Engineer: Which surface of the target does this minibinder cover? The target is a bacterial methylated-DNA--protein-cysteine methyltransferase, a DNA repair enzyme.

Target sequence: MIFKTYLESPIGLLEITGDKNGIHSVYFENKFEKPHNLSLTCQGCPDPLLECRRQLREYFEGWRKTFNLPFILNGTDFQKKVWTQLSKIPYGSLISYSALASQLNEPMTVRAVAGAVAKNRINIILPCHRVVGAHGHLTGYGGELWRKKWLLGFENPHV

Starting binder: MRKLTPEEFEKAMREIIEIFLQAYREGRPIEEVLKEVRKKYPNISENDALRASHLAWLKYRRE

In silico complex, binder last:
Amino acid sequence: MIFKTYLESPIGLLEITGDKNGIHSVYFENKFEKPHNLSLTCQGCPDPLLECRRQLREYFEGWRKTFNLPFILNGTDFQKKVWTQLSKIPYGSLISYSALASQLNEPMTVRAVAGAVAKNRINIILPCHRVVGAHGHLTGYGGELWRKKWLLGFENPHV
Amino acid sequence: MRKLTPEEFEKAMREIIEIFLQAYREGRPIEEVLKEVRKKYPNISENDALRASHLAWLKYRRE
């Protein structure tokens, strides 16, 4: 059974989905109004969702810099390799798409890596916002580009 | 568009921080507020406006 819960964030409403085994997605909801009963508690909510919501709240409070959560990654073997490599990018750090591609032990194009990054369904926690184009250009973010800029500046106020 | 003096920039940033702070208090969509800020303060970069939003959020959280 798939559960949903929500977190209000400074850059929009986050929807968290998952089950007793782990988190399936974290995604910004693009509705103009909050769902009624923006329940901070889903009925019978599994521990992974409650913990995810708590860790994301702590992240937006400015003091959580790493996440410790079980994830359910649905994708190709290549996509999973890319998403795993994303998880290693430290808080407040940036990496280029080409640098990320070179960290994979496969001769893959930057375009293929960027495609996998764009399909990340677990926003913030798998930090696709920390991957940038050449010379720091912001491209390829699955959410809106302003959110990527917000997150980057929030994590490193000196950029 | 001309660059602001340091005094003009500091004043604009204080005003923008207050705009975002009030927006957080009222639950306004921050994307809409960002658009309004950029229109009202065309000499302030998007990155500086977003920085003001970070500072406003952190201040709002302590309230």

Analyst: It covers a largely aromatic patch formed by the target's helical residues W146, K149, W150 and F154, with F60, E61 and the loop residue P10 alongside. The binder's third helix supplies most of the contacts. Nothing here is measured in a lab: the structures are computed, and each effect is judged from the predicted interface.

Engineer: What's the likely effect of Y24Q, in the binder's first helix?

Analyst: Likely a large loss in binding. Y24 rests against the target's P10 and hydrogen-bonds to its backbone, and with glutamine the binder has no reliable placement. Aromatic rings stack well on proline, which suggests that a flexible amide is a poor substitute.

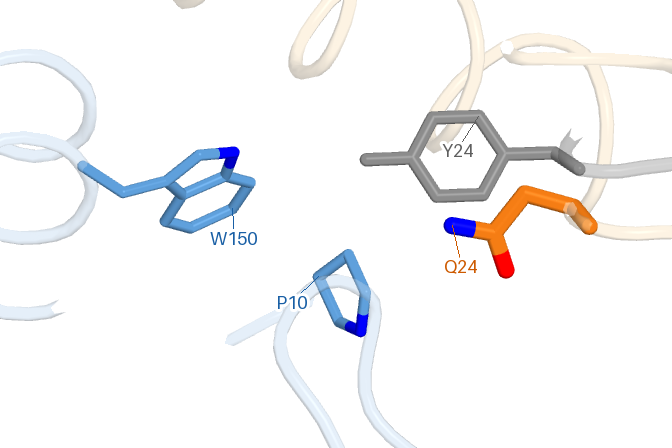
Y24Q near the target's P10 and W150, with the old side chain gray, the new one orange and target residues blue. Only one of the repeated predictions is pictured each time, with dashes for its possible hydrogen bonds; some don't hold up in repeat predictions, and the text doesn't count them.

Engineer: Tell me if L58I compromises binding.

Analyst: No, predicted binding is intact. L58, in the third helix, only grazes the target's E61 and F154, and isoleucine makes no lasting contact. The binder's R51 gains a hydrogen bond to the backbone of the target's P157, with no net benefit. The starting design stands.

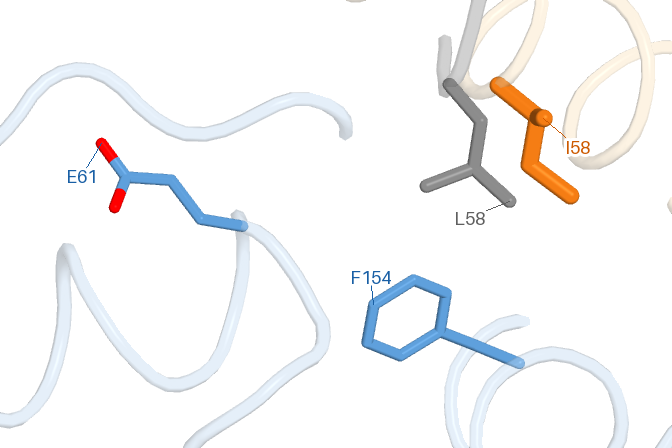
L58I beside the target's E61 and F154.

Engineer: Suppose Y24F were introduced. What would happen to binding?

Analyst: Probably little change at all. Phenylalanine gives up the hydrogen bond but still lies against the target's P10, while the binder's L50 loses touch with the target's W150. Set beside the glutamine result, this suggests the ring matters more than the hydroxyl. Y24 stays.

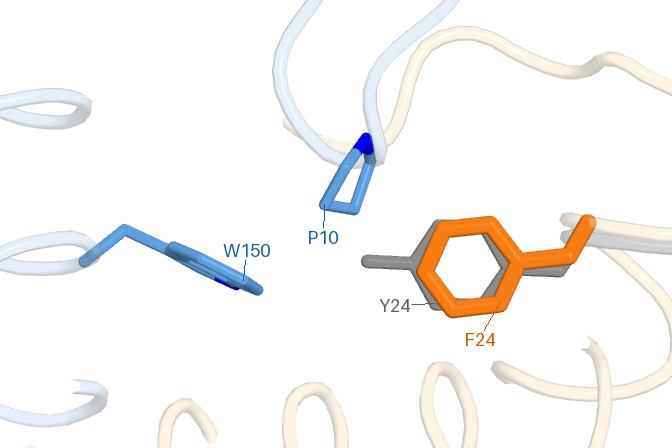
Y24F with the target's P10 and W150.

Engineer: What's the likely effect of E46R together with R51I?

Analyst: Likely a severe loss, with no dependable model of the complex. Both sit in the third helix, where E46 forms a salt bridge with the target's K149 and R51 just brushes the target's P157. Placing a positive charge opposite that lysine is a plausible cause, but the two mutations aren't tested separately.

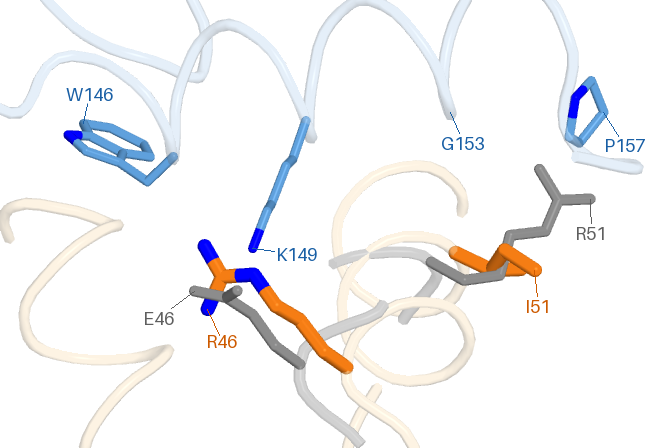
E46R and R51I with the target's W146, K149, G153 and P157.

Engineer: Tell me if N47Q with R61M compromises binding.

Analyst: It doesn't; it is predicted to strengthen it, and this variant becomes the best design so far. In the third helix, N47 has no stable contact, whereas the longer glutamine just reaches the target's V159. Methionine lies against the target's E61 as arginine does, so that contact seems not to need a positive charge. Neither mutation can take the credit alone.

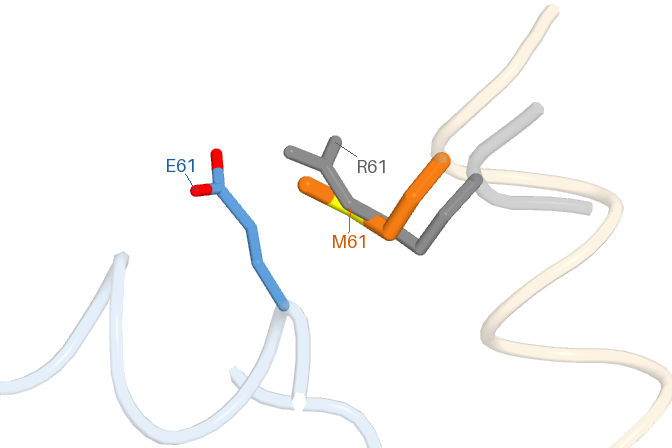
R61M next to the target's E61.

Engineer: Suppose E7K were added to that design. What would happen?

Analyst: Binding would probably stay much the same. Neither glutamate nor lysine at this first-helix position engages the target, which may be why reversing the charge matters so little. It isn't kept.

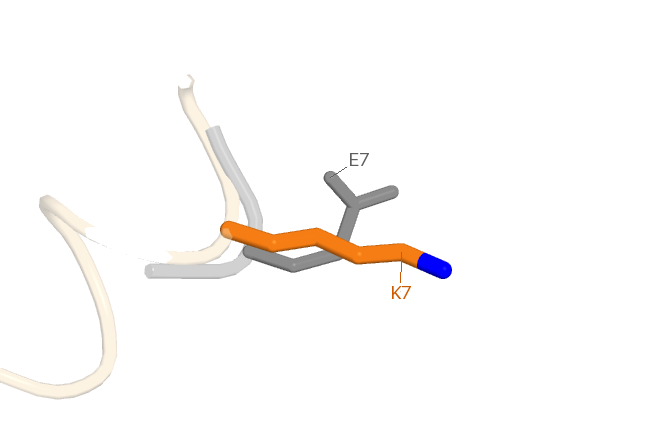
E7K, with no target residue close enough to draw.

Engineer: What's the likely effect of E46Y plus W57L?

Analyst: Likely a steep drop in binding, and the binder's position becomes uncertain. Tyrosine can't form E46's salt bridge with the target's K149. W57, further along the third helix, covers the target's S9, P10 and F60 and hydrogen-bonds to the F60 backbone, while leucine is smaller and has no side-chain donor. Either change, or both, could be responsible.

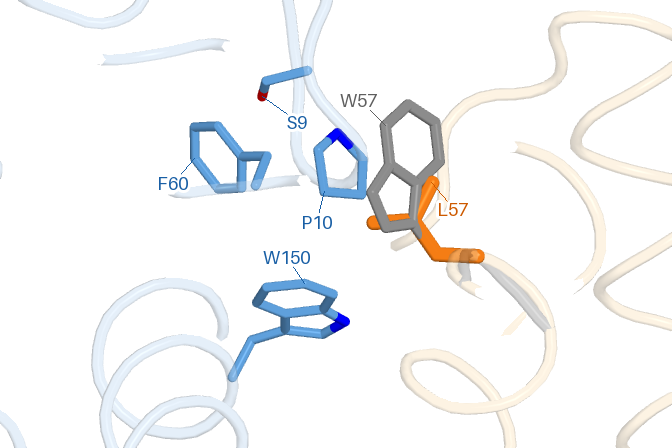
W57L laid onto the earlier design's pose, with the target's S9, P10, F60 and W150.

Engineer: Tell me if P29A compromises binding.

Analyst: No, it is expected to hold steady. P29 sits in a binder loop against the target's E33, and alanine keeps only a faint contact. That interaction appears to contribute little, and the proline remains.

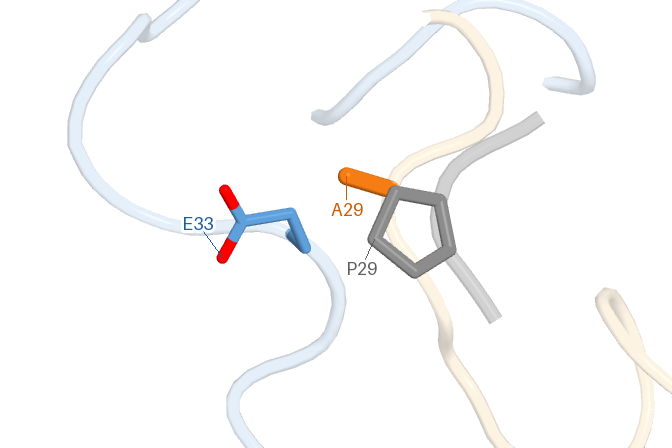
P29A beside the target's E33.

Engineer: Suppose Q47W were introduced. How would binding respond?

Analyst: Probably hardly at all. Glutamine only skims the target's V159, whereas tryptophan presses against its L138, K149 and V159. However, the binder's E46 stops nestling against K149, so the gain and loss may cancel. Q47 stays.

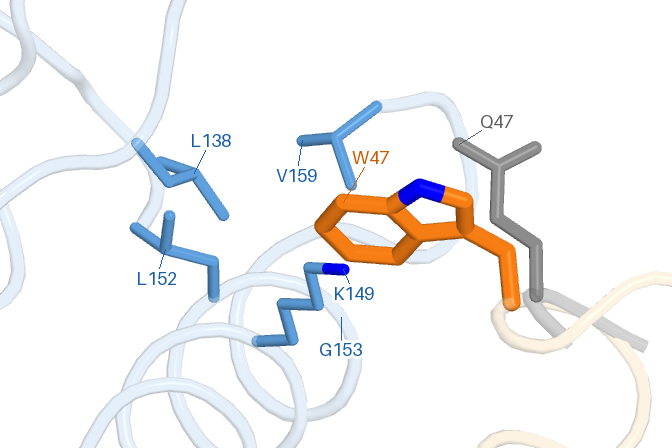
Q47W among the target's L138, K149, L152, G153 and V159.

Engineer: What's the likely effect of M61I?

Analyst: Likely a gain in binding, making this the best design so far. Both side chains lie against the target's E61, so the contacts don't explain the difference. A stiffer, branched side chain may lose less freedom on binding, but that is conjecture.

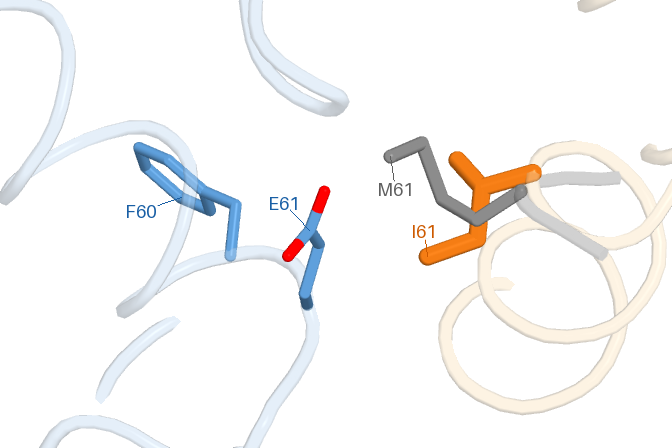
M61I with the target's F60 and E61.

Engineer: Tell me if Y24T with L58D compromises binding.

Analyst: Yes, predicted binding is badly compromised, and no trustworthy arrangement emerges. Threonine removes the ring that meets the target's P10. L58 now rests on the target's F154, and aspartate would put a charge against that nonpolar face. The result fits the earlier variants at position 24, though the two effects can't be separated.

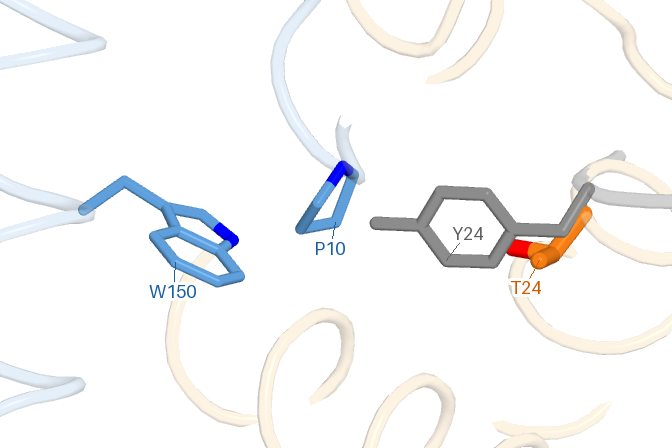
Y24T near the target's P10 and W150.

Engineer: Suppose L50F were introduced into the third helix. What would happen?

Analyst: Binding would likely improve, and this is now the best design so far. Like leucine, phenylalanine sits against the target's K149 and W150, but its broad ring may fit the lysine chain and tryptophan better.

The binder also shifts. Its H54 trades a hydrogen bond to the target's W150 backbone for one to the F60 backbone and leaves G153. Its W57 gives up its own bond to that F60 backbone and gains contact with the target's S9. The benefit may partly come from this rearrangement.

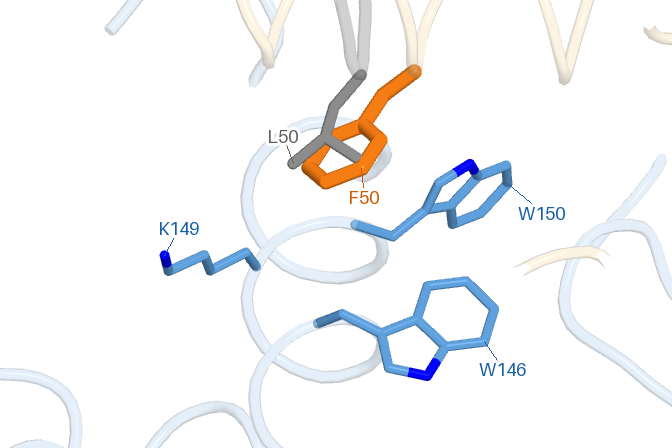
L50F with the target's W146, K149 and W150.

Engineer: What's the likely effect of E18A?

Analyst: Likely no real change. This first-helix position makes no sustained contact with the target as either glutamate or alanine, so the mutation isn't carried forward.

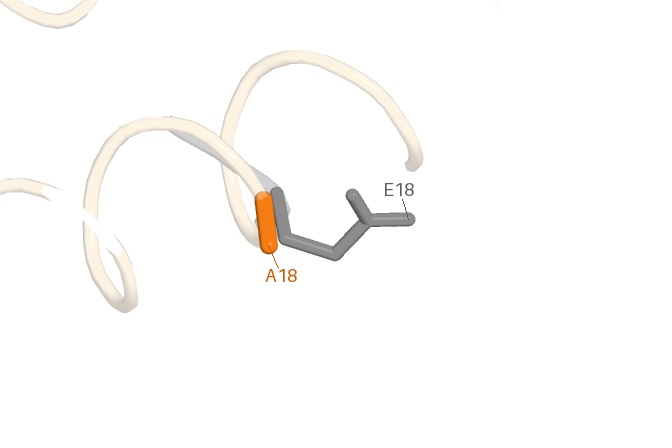
E18A, with no target residue near enough to show.

Engineer: Tell me if K59A compromises binding.

Analyst: No, modelled binding is about the same. K59 belongs to the helix that forms most of the interface, but neither it nor alanine keeps hold of the target. The lysine is retained.

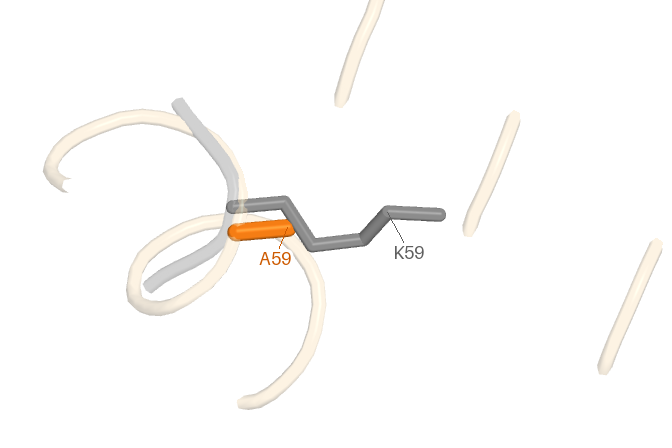
K59A, with no target residue within drawing range.

Engineer: Suppose F50H were introduced. What would become of binding?

Analyst: It would probably weaken sharply. Histidine still meets the target's K149 and W150, and the binder's Q47 even gains a hydrogen bond to the backbone of the target's P157, so the contacts alone don't account for it. Since leucine and phenylalanine both fare better, I infer that this site favors a hydrophobic side chain over a polar ring. F50 stays.

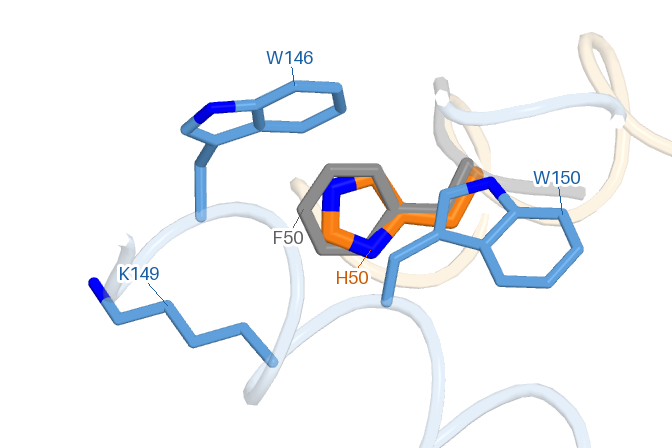
F50H with the target's W146, K149 and W150.

Engineer: What's the likely effect of S53T?

Analyst: Likely little difference. Both residues offer a hydroxyl from the third helix that hydrogen-bonds to the target's W150, and the extra methyl seems tolerated. The binder's E31 also comes near the target's like-charged E144, at no evident cost. Serine remains.

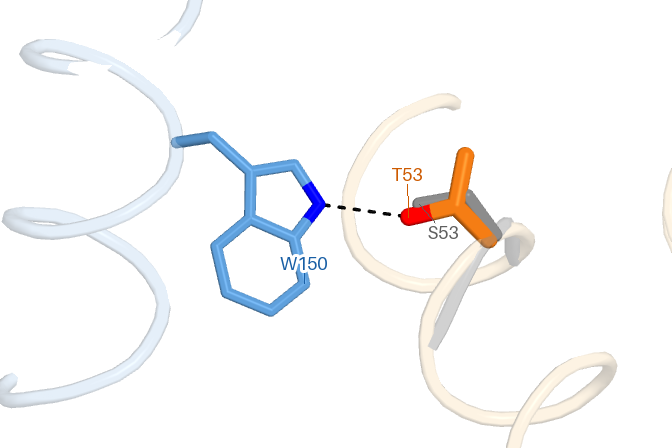
S53T beside the target's W150.

Engineer: Tell me if E7K compromises binding in the present design.

Analyst: No, predicted binding is again intact. Position 7 still makes no regular contact with the target in either form, and the glutamate stays.

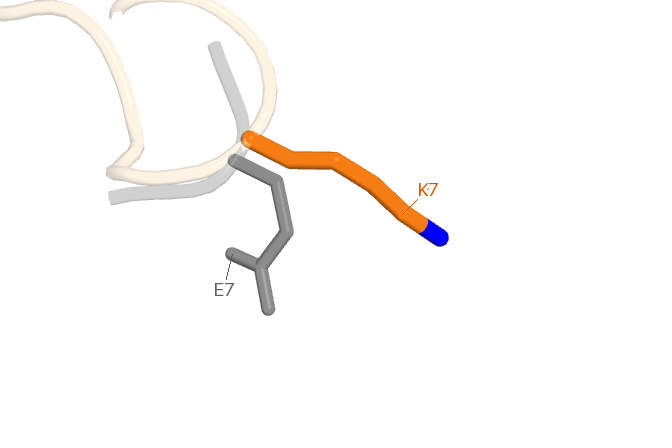
E7K, with no target residue close enough to appear.

Engineer: Which design comes out best overall?

Analyst: The one carrying N47Q, L50F and R61I relative to the start. Its predicted binding is far better than the starting design's, and its interface is modelled with confidence.

Final binder: MRKLTPEEFEKAMREIIEIFLQAYREGRPIEEVLKEVRKKYPNISEQDAFRASHLAWLKYIRE

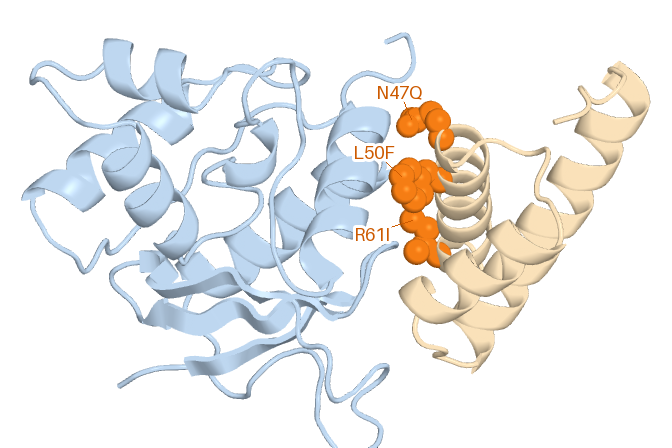
The whole final complex, with the target pale blue, the binder pale orange and side chains that differ from the start as orange spheres.

Engineer: So what does this target want from a binder?

Analyst: The predictions favor nonpolar cover for its aromatic patch and nearby proline. At binder position 24 they favor a ring against the target's P10, either tyrosine or phenylalanine. At 50 they favor a hydrophobic side chain against the target's K149 and W150, with phenylalanine ahead of leucine. At 61, isoleucine does better than methionine against the target's E61, and at 53 either serine or threonine supplies a hydroxyl for the target's W150.

The binder's E46, paired with the target's K149, and its W57, over the target's E8, S9 and P10, look worth preserving, though they change only in double mutations. Other binder contacts go untested: I30, E31 and L34 on the target's W146, H54 on its F60, W150 and F154, and Y60 bonded to its E8 and K34.

The predictions argue against glutamine at 24 and histidine at 50 and, less certainly, against threonine at 24, losing the acid at 46, shrinking 57 or putting an acid at 58. Extra bulk at 47 and the changes at 7, 18, 29 and 59 bring no predicted gain.